# Antibody Fv variants against nucleoid-associated protein DBW65_00965

The target is nucleoid-associated protein DBW65_00965 from Alphaproteobacteria.

Target sequence: MKNMLNMLKQAQEMKSNFAKLKQNIENTFFFGESSDGFVKVKVNGKGLLVDLSILYEDNNSMDQVEESVKYAYSDAKKKSDEFCESEMNKATGGMSLPFDMKSFL

Starting Fv (heavy chain H: and light chain L:, each numbered sequentially): VH: EVQLVESGGGLVQPGGSLRLSCSASGFTFSDYFMHWVRQVPGKGLVWISFTNPDGSRTAYADSVRGRFIISRDNAKNTLYLEMNNLRGEDTAVYYCARSSAEDYDWGQGTLVTVSS VL: DIQLTQSPDSLAVSLGERATINCKSSQSFRLLRPAESLLNWYQQRPGQPPRLLIHWGSERASGVPDRFSGSGFGTDFTLTITSLQAEDVAIYYCQQDVRGRLTFGQGTKLEIK

Co-folded model of the target and the binder:
């Protein structure tokens, strides 16, 4: 009975902490830029693209612009993923979760 | 900690040459655009030149095109500005700066004085 | 060529009061999204290099106090400093980054009245 109550208490605290974690992750922003400077992006901690700036120039090929978008997003996404992993590790102390937190987020 | 340290400033006569260096630490140098920006004492900031992360693209303000050469050595984390045919209007504090979508950081500057 | 024009050239504001600095760009670079241009704001205290305050029009840089805020629409941008402190005495610059080319406003000198 005492072990069951401790497990229930721990689960409730983890649920509350993950709600705060989710809000923190969603409201933190990361920025990326292509190496040619054509594209800048803003993503949140979940990797959602929040804003995109493509500087217009008549002589750009669409292939060049497309590659620059991919580059800029990958740059921002890397930072976002590192942040998300760091925050999950802090919230769990490096322990396994009772459910898949990445899918929940 | 991000650090950008300029060196190579000094007094030079008109028509002379000078080479500035900027030593970078505390970040991945090859991920950033690097810039030279100058400021005449008591005046505003004036952009001079950039080189992109891999050094394949450079650009210059019209006032220095053909006289100044920007370069970078990513293996040494160092930015350079070769200044030739210097004139009185080139007298300024020269700043090294890095830029990306979210980071714009500056060194302390090095003074270049062009005077007879 | 892009031009950034700041106003006023200087202002004096009492401690704890609000300061407002405007920047106008000669061009908009975001044809479909004029509300948030990629405009930056810098603080340059006497004898120091510039320090980034605001990027992406309104995003505070790391370590910048909440009393600094940026806003803008189209070509018109504003830096607001609330609860003015003695350490806020500086020259403030707006700046745009167009594919690595940096353009600066002429600067605004902020003093304590």
């Amino acid at each position: 009975m005492k072990n069951m109550l401790n497990m229930l208490k721990q689960a409730q605290e983890m649920k509350s902490n993950f709600a705060k974690l989710k809000q923190n992750i969603e409201n933190t922003f990361f920025f990326g830029e292509s190496s040619d400077g054509f594209v800048k992006v803003k993503v949140n901690g979940k990797g959602l693209l929040v804003d995109l700036s493509i500087l217009y120039e008549d002589n750009n090929s669409m292939d060049q612009v497309e590659e620059s978008v991919k580059y800029a997003y990958s740059d921002a996404k890397k930072k976002s993923d590192e942040f998300c992993e760091s925050e999950m590790n802090k919230a769990t102390g490096g322990m396994s979760l009772p459910f898949d937190m990445k899918s929940f987020l | 900690e991000v650090q950008l340290v300029e060196s190579g400033g000094g007094l030079v006569q008109p028509g002379g040459s000078l080479r500035l260096s900027c030593s970078a630490s505390g970040f991945t140098f090859s991920d950033y655009f690097m810039h030279w920006v100058r400021q005449v004492p008591g005046k505003g900031l004036v952009w001079i030149s950039f080189t992109n992360p891999d050094g394949s693209r450079t650009a210059y303000a019209d006032s220095v095109r053909g006289r100044f050469i920007i370069s970078r050595d990513n293996a040494k984390n160092t930015l350079y500005l070769e200044m030739n045919n210097l004139r009185g209007e080139d007298t300024a504090v020269y700043y090294c700066a890095r830029s990306s979508a979210e980071d714009y950081d500056w060194g302390q500057g090095t003074l270049v004085t062009v005077s007879s | 060529d892009i031009q950034l024009t700041q106003s006023p050239d200087s202002l004096a504001v009492s401690l704890g009061e609000r300061a407002t600095i405007n920047c106008k760009s000669s061009q908009s670079f975001r044809l479909l999204r004029p509300a948030e241009s990629l405009l930056n704001w810098y603080q340059q205290r006497p004898g120091q290099p510039p320090r980034l305050l605001i990027h992406w029009g309104s995003e505070r840089a790391s370590g910048v106090p909440d009393r600094f805020s940026g806003s803008g629409f189209g070509t018109d941008f504003t830096l607001t400093i609330t609860s003015l402190q003695a350490e806020d005495v500086a020259i403030y610059y707006c700046q745009q980054d167009v594919r690595g080319r940096l353009t600066f406003g002429q600067g605004t000198k902020l003093e304590i009245k």

All structures and binding outcomes here are computer predictions from a model's assessment of the interface, not measurements.

## Trial 1. H:F33→I and L:E36→R

With H:F33→I and L:E36→R, the variant comes out behind the parent (the best design so far) in the prediction. In the parent, H:F33 of CDR-H1 rests against target loop residues S35, D36 and G37, while L:E36 of CDR-L1 lies near the like-charged D51 (unprefixed residues are the target's). Arginine could in principle pair with D51, but the variant has no reliable pose in which to check this. Either replacement may be responsible, and neither is kept.

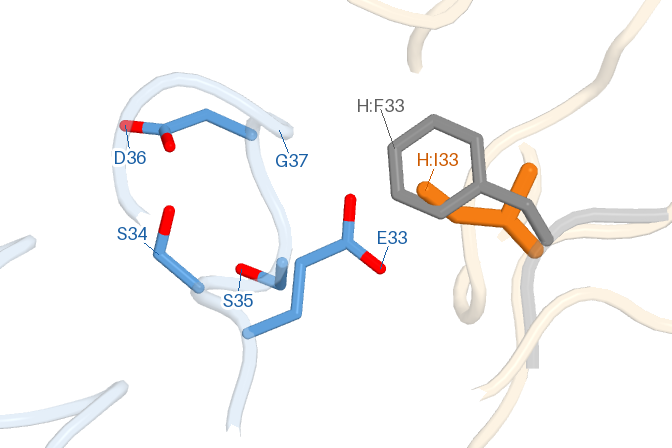
H:F33→I near target E33 to G37, with the variant laid onto the parent's pose; in close-ups the old side chain is gray, the new one orange and the target blue. Here and below, any dashes link polar atoms that lie close in one sampled model; the text goes by what most predictions agree on, which may be fewer bonds.

## Trial 2. L:E36→H

L:E36→H comes out about level with the parent in the prediction. Histidine removes the negative charge beside D51 and forms a hydrogen bond to it. Since this sensible exchange brings no gain, the repulsion probably costs the parent little. Glutamate stays.

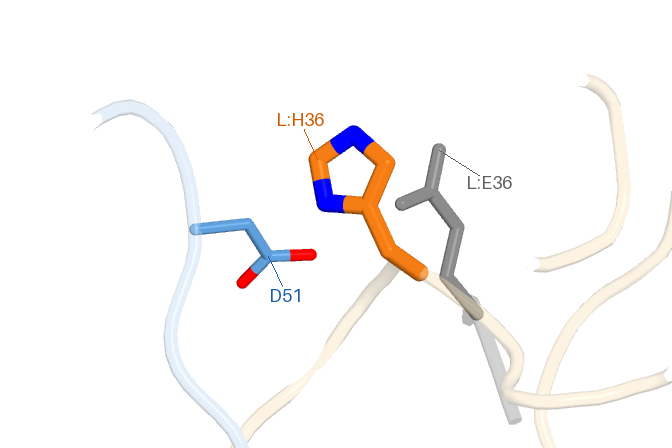
L:E36→H beside target D51.

## Trial 3. H:S100→G and L:E36→P

The calculation disfavors H:S100→G combined with L:E36→P. In CDR-H3, H:S100 only grazes E33, and glycine does no more than graze E33 and K40. Proline removes the charge near D51 but makes no lasting contact.

Elsewhere, L:E59 gains packing on K42, but D51 loses its salt bridge with L:R30 and its hydrogen bond with L:W56, and H:N52 releases the S35 backbone. Glycine loosens a backbone and proline restricts one, so altered loop shapes may explain these losses. The parent is retained.

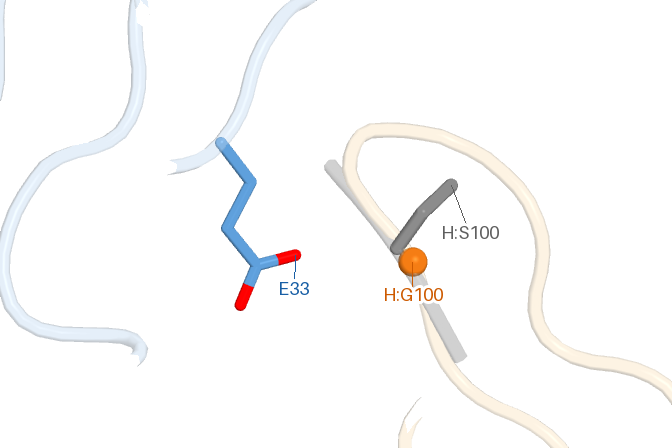
H:S100→G beside target E33.

## Trial 4. L:F29→L

On its own, L:F29→L falls behind the parent in the prediction. The CDR-L1 phenylalanine packs against L55, a hydrophobic residue in a target loop, whereas the leucine variant cannot be placed with confidence. Hydrophobicity alone seems insufficient here: the larger, flat ring may be needed to reach L55 or to support its own loop. The replacement is dropped.

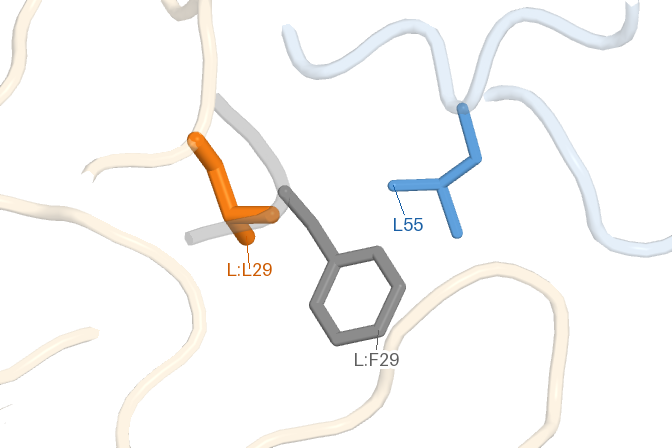
L:F29→L beside target L55.

## Trial 5. H:Y104→L and L:R99→P

Pairing H:Y104→L with L:R99→P is strongly disfavored by the calculation. In the parent, H:Y104 of CDR-H3 hydrogen-bonds to K40, and L:R99 of CDR-L3 lies along G37, F38, L55 and E57, forming a salt bridge with E57. Leucine has no hydroxyl, and proline has neither the reach nor the charge of arginine. No dependable pose emerges, so the blame cannot be divided. Both are discarded.

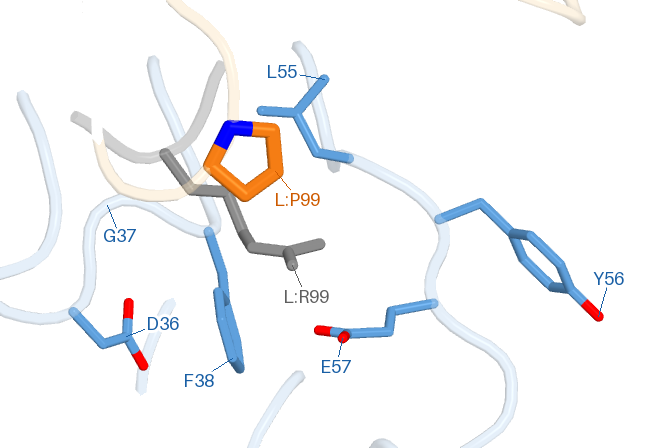
L:R99→P near target F38, L55 and E57, with the variant laid onto the parent's pose.

## Trial 6. L:F29→R, L:L38→N, L:E59→R and L:V98→T

The variant carrying L:F29→R, L:L38→N, L:E59→R and L:V98→T comes out far behind in the prediction. In the parent, L:F29 packs on L55, L:V98 brushes it, and L:L38 lies against the strand residues K40 and S53. All of these become polar or charged. In CDR-L2, L:E59 packs on F31 and pairs with K42, a lysine that arginine would be expected to repel. These are plausible liabilities, but the pose is too uncertain to separate them. The parent stands.

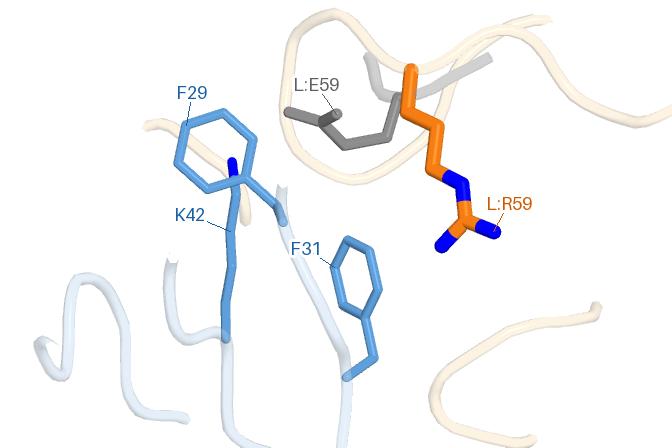
L:E59→R near target F29, F31 and K42.

## Trial 7. H:N52→L, H:P53→Y, L:R30→P and L:L38→I

Together, H:N52→L, H:P53→Y, L:R30→P and L:L38→I are heavily disfavored by the calculation. The parent's CDR-H2 meets S35 through a hydrogen bond from H:N52 to the target backbone and packing by H:P53. Leucine cannot make that side-chain bond, just as proline cannot replace the salt bridge from L:R30 to D51. Isoleucine also moves the branch point of the side chain facing K40 and S53. With no trustworthy pose, the cause remains open, and none is kept.

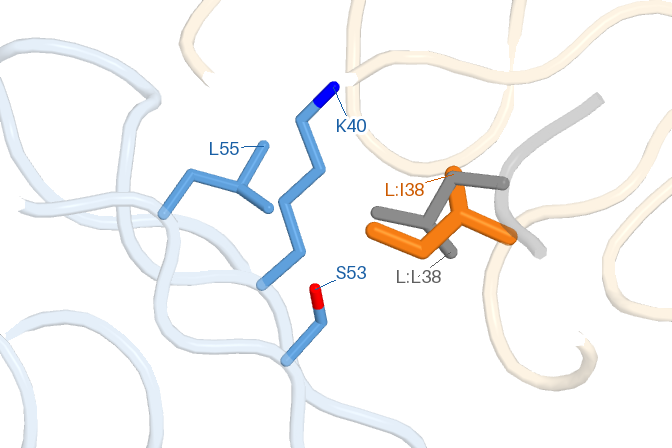
L:L38→I near target K40, S53 and L55.

## Trial 8. L:L38→W

L:L38→W comes out ahead of the parent in the prediction. Tryptophan keeps this CDR-L1 position against K40 and S53, extends its packing to L55 and adds a hydrogen bond to S53. A broad ring with a polar NH appears well suited to a surface that mixes a lysine's aliphatic stem, a hydroxyl and a leucine.

The pose also shifts. H:E102 bonds to the F31 backbone, L:L32 packs on L55, and the L:R33 backbone bonds to S53. In exchange, H:F33 leaves G37, while H:N52 and H:P53 let go of S35. The net gain belongs to this single replacement, and the variant becomes the parent.

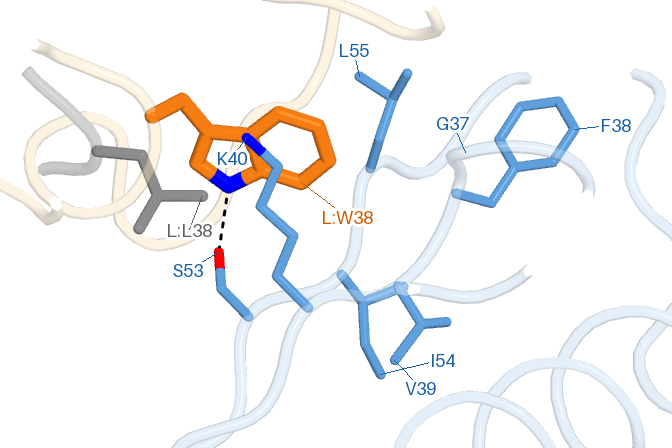
L:L38→W among target residues including K40, S53 and L55.

## Trial 9. H:S100→W and L:P34→S

The calculation favors H:S100→W together with L:P34→S. Where serine merely skimmed E33, tryptophan packs on E33 and S35 and reaches Y71 and D75 on a target helix, hydrogen-bonding to D75. L:P34 had packed on S53 and bonded to it through the backbone, whereas serine has no persistent contact in this model.

L:R33 trades its bond with S53 for one to the L52 backbone, H:E102 loses its bond to F31, and L:L32 slips off L55. The new reach to the helix is the likeliest source of the gain, although neither replacement is tested alone. Both are carried forward.

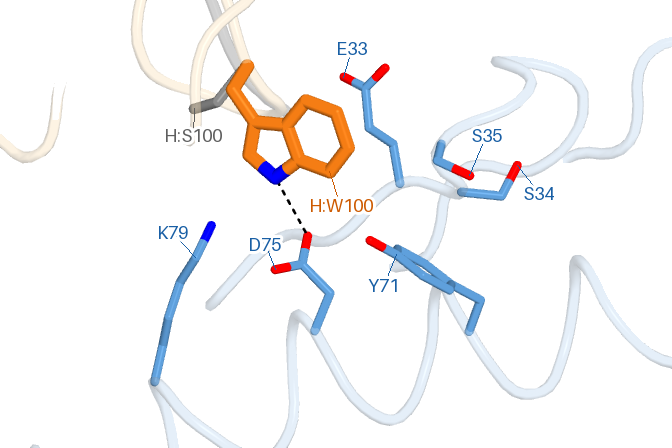
H:S100→W near target E33, S35, Y71 and D75.

## Trial 10. H:P53→Q, L:R30→Y, L:S37→A and L:V98→Y

Combining H:P53→Q, L:R30→Y, L:S37→A and L:V98→Y puts the variant ahead in the prediction. Glutamine hydrogen-bonds to S35, which H:P53 no longer touched steadily. L:R30, by now only brushing L55 and Y56, becomes a tyrosine that packs on L55, and L:Y98 likewise turns a glancing contact with L55 into packing. Alanine gives up the hydrogen bond from L:S37 to S53.

In addition, H:F33 packs on S35 and H:R57 bonds to the backbone of S35 and D36, while L:R33 loses its bond to L52. Fuller burial of L55 and a renewed hold on the S35 loop may both contribute. The whole set passes into the new parent.

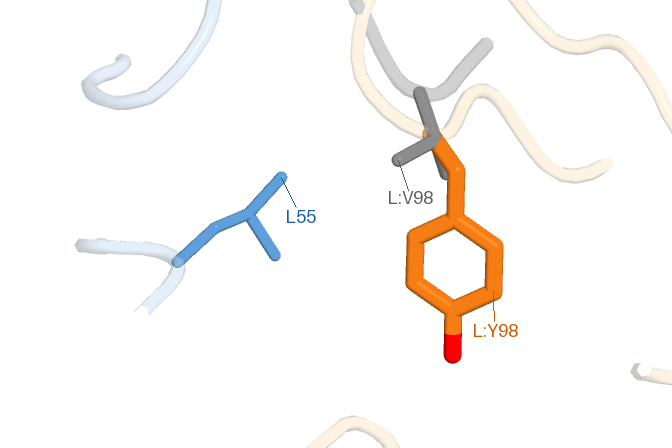
L:V98→Y beside target L55.

## Trial 11. H:F33→N, L:Y30→I, L:S34→K and L:W38→Y

The set H:F33→N, L:Y30→I, L:S34→K and L:W38→Y is neither favored nor disfavored by the calculation. Asparagine loses the packing of H:F33 on S35 and just grazes E33, while isoleucine preserves the contact of L:Y30 with L55. L:S34, which in this parent bonds to D51 and through its backbone to S53, becomes a lysine that forms a salt bridge with D51 and packs on S53. Tyrosine retains the packing of L:W38 on K40, S53 and L55 and the bond to S53, but not its reach to F38 and V39.

The L:A37 backbone gains a bond to K40, H:Y104 loses its own, and L:L32 leaves L55. The changes may be individually mild or may cancel. The parent is unchanged.

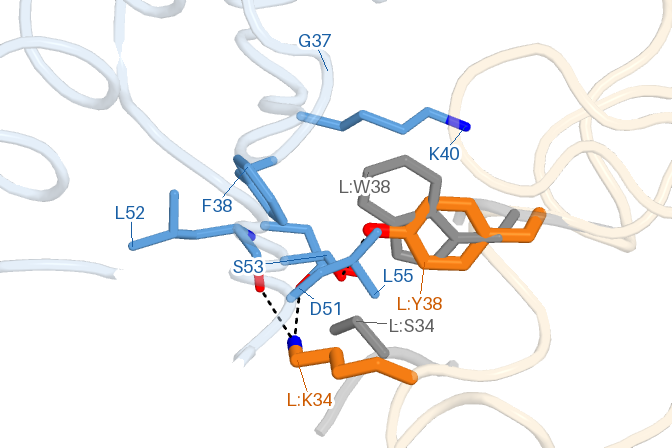
L:W38→Y and L:S34→K near target K40, D51, S53 and L55.

## Trial 12. L:E59→M

With L:E59→M, predicted binding is essentially unchanged. Glutamate packs on F31 and forms a salt bridge with K42, whereas methionine packs on target F29, F31 and K42. L:L32 again loses its packing on L55. Added nonpolar contact seems able to compensate for the missing charge pair, but the replacement offers no advantage and is not adopted.

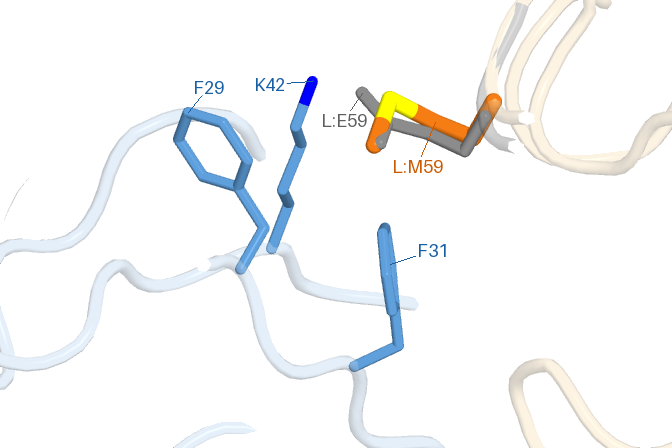
L:E59→M near target F29, F31 and K42.

## Trial 13. L:L32→G

L:L32→G leaves the variant far behind the parent in the prediction. This CDR-L1 leucine packs on I54 and L55, and without it the model finds no convincing pose. Its L55 contact disappeared in trials 11 and 12 with no net penalty, so that contact alone is an unlikely explanation. Glycine may also forfeit I54 or loosen a loop that presents several other contacts. Leucine is retained.

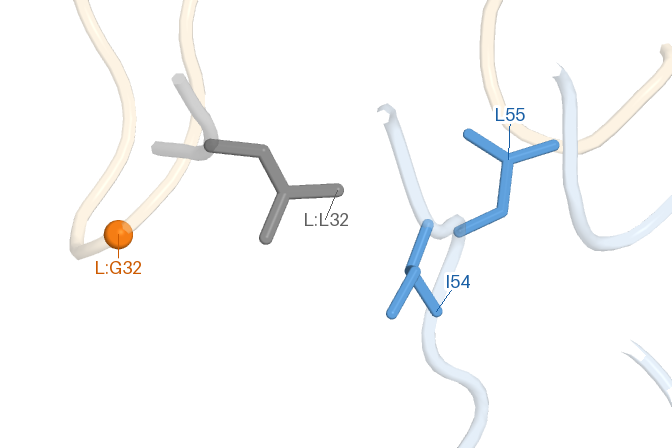
L:L32→G near target I54 and L55, with the variant laid onto the parent's pose.

## Trial 14. H:F33→D, L:F29→L, L:R33→G and L:A37→V

The calculation strongly disfavors the combination of H:F33→D, L:F29→L, L:R33→G and L:A37→V. H:F33 packs on S35, and aspartate would bring negative charge toward the target's acidic E33 and D36. The light-chain positions touch little: L:F29 has no steady partner in this parent, L:R33 grazes L52, and L:A37 grazes K40 and S53. They could nevertheless shape CDR-L1. The pose is unresolved, leaving both explanations tentative, and the set is rejected.

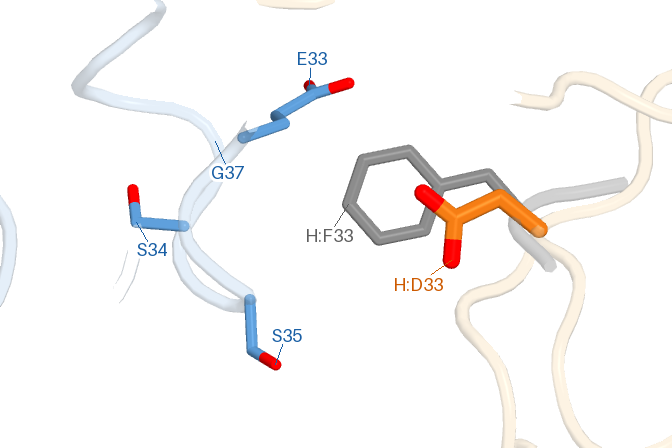
H:F33→D near target E33, S34, S35 and G37, with the variant laid onto the parent's pose.

## Trial 15. H:E102→Q, L:F29→M, L:S34→F and L:R99→L

Introducing H:E102→Q, L:F29→M, L:S34→F and L:R99→L drops the design well behind in the prediction. The replacements remove the charges that pair H:E102 with the helix residue K79 and L:R99 with E57. Leucine also cannot reproduce the arginine's bond to the D36 backbone, nor phenylalanine the bond from L:S34 to D51. L:F29 has no lasting contact to lose. The combined loss of polar partners is a reasonable explanation, though no reliable pose confirms it. The parent stays.

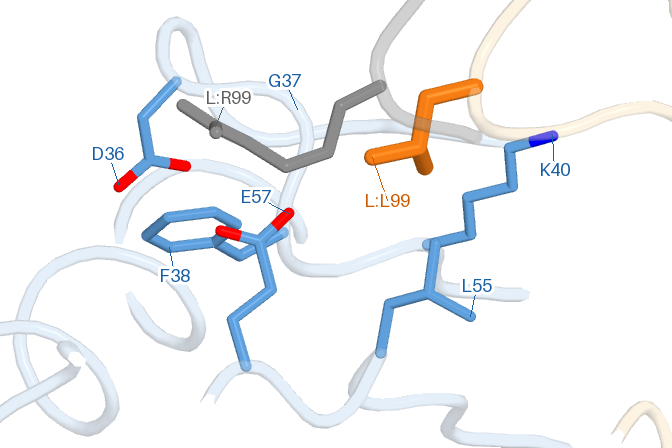
L:R99→L near target D36, G37, F38, L55 and E57.

## Trial 16. H:W100→Y, H:Y104→F, L:F29→L and L:D97→G

A variant with H:W100→Y, H:Y104→F, L:F29→L and L:D97→G is sharply disfavored by the calculation. H:W100 spans E33, S34, S35, Y71 and D75, bonding to D75, and a smaller tyrosine may not bridge loop and helix in the same way. Phenylalanine lacks the hydroxyl with which H:Y104 bonds to K40. L:D97 only skims K40 and L:F29 makes no steady contact, so their effects could be indirect. The variant has no well-defined pose, and nothing is carried forward.

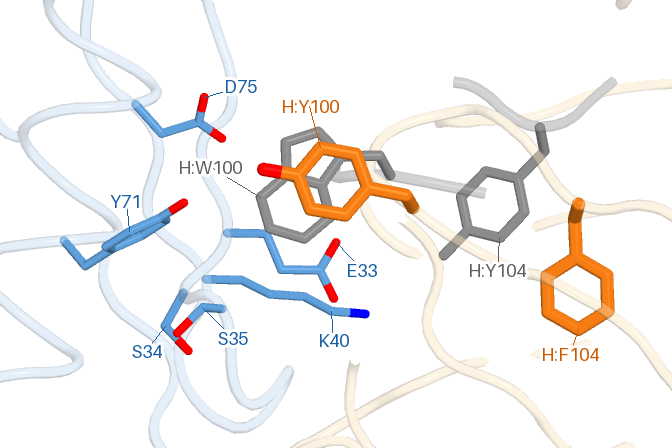
H:W100→Y and H:Y104→F near target E33, S35, K40, Y71 and D75.

## Trial 17. H:A101→H, H:Y104→W, L:F29→L and L:R33→D

With H:A101→H, H:Y104→W, L:F29→L and L:R33→D, the prediction places the variant far behind. The binder adopts a different pose. H:A101 had fitted against F31 and G32; histidine keeps the backbone bond to E33 but packs on E33 instead and bonds to D75. H:W104 loses the bond to K40, L:D33 loses the arginine's faint contact with L52, and L:L29, like the phenylalanine, has no stable partner. Larger CDR-H3 side chains may not fit the parent's arrangement, although neither is isolated. The parent is kept.

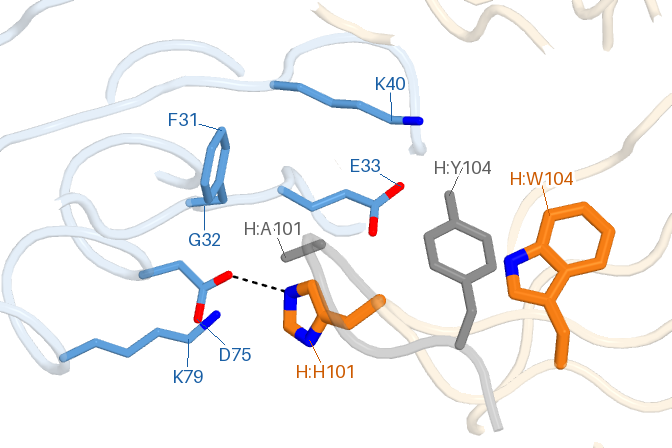
H:A101→H and H:Y104→W near target F31, G32, E33, K40 and D75.

## Trial 18. H:E102→M and L:E59→Q

H:E102→M with L:E59→Q comes out a long way behind in the prediction. Both glutamates pack on F31, and they form salt bridges with K79 and K42, respectively. Methionine packs on K40 instead, and glutamine holds no steady contact. H:W100 also loses S34 and S35, and H:Y104 loses its bond to K40. Because the K42 salt bridge was dispensable in trial 12, the loss of K79 pairing or of packing on F31 is the likelier cause. Neither replacement is kept.

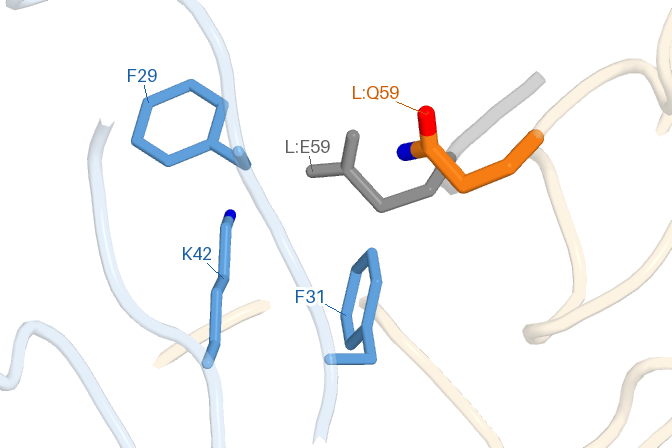
L:E59→Q near target F29, F31 and K42.

## The resulting design

The best design is that of trial 10, which carries H:P53→Q, H:S100→W, L:R30→Y, L:P34→S, L:S37→A, L:L38→W and L:V98→Y. It comes out far ahead of the starting Fv in the prediction, with a confidently modelled interface.

Final Fv: VH: EVQLVESGGGLVQPGGSLRLSCSASGFTFSDYFMHWVRQVPGKGLVWISFTNQDGSRTAYADSVRGRFIISRDNAKNTLYLEMNNLRGEDTAVYYCARSWAEDYDWGQGTLVTVSS VL: DIQLTQSPDSLAVSLGERATINCKSSQSFYLLRSAEAWLNWYQQRPGQPPRLLIHWGSERASGVPDRFSGSGFGTDFTLTITSLQAEDVAIYYCQQDYRGRLTFGQGTKLEIK

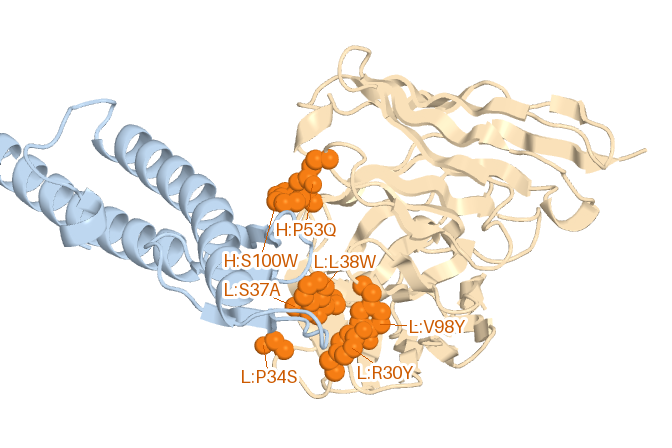
The final complex, with the target pale blue, the binder pale orange and side chains that differ from the start as orange spheres.

## What the predictions favor against this target

The predictions favor large aromatic side chains that also hydrogen-bond. L:W38 covers K40, S53 and L55 and is the only gain traced to a single replacement. H:W100 links the S35 loop to Y71 and D75, and L:W56, never varied, covers the strands around F31, K40 and K42 while bonding to D51. Around L55, the favored design places nonpolar bulk from L:Y30, L:L32 and L:Y98.

Polar partners complete the modelled interface: H:Q53 and H:R57 at S35 and D36, L:S34 at D51 and S53, H:Y104 at K40, and the charge pairs of H:E102 with K79 and L:R99 with E57. The small H:A101 fits against F31 and G32. L:E59 can be exchanged for methionine, and removing the charge at L:E36 brings no predicted benefit.

The calculation argues against glycine at L:L32 and, at least in the starting design, leucine at L:F29. With less certainty, since these changes occur only in combinations, it also disfavors replacing H:E102 or L:R99, shrinking H:W100 and enlarging H:A101.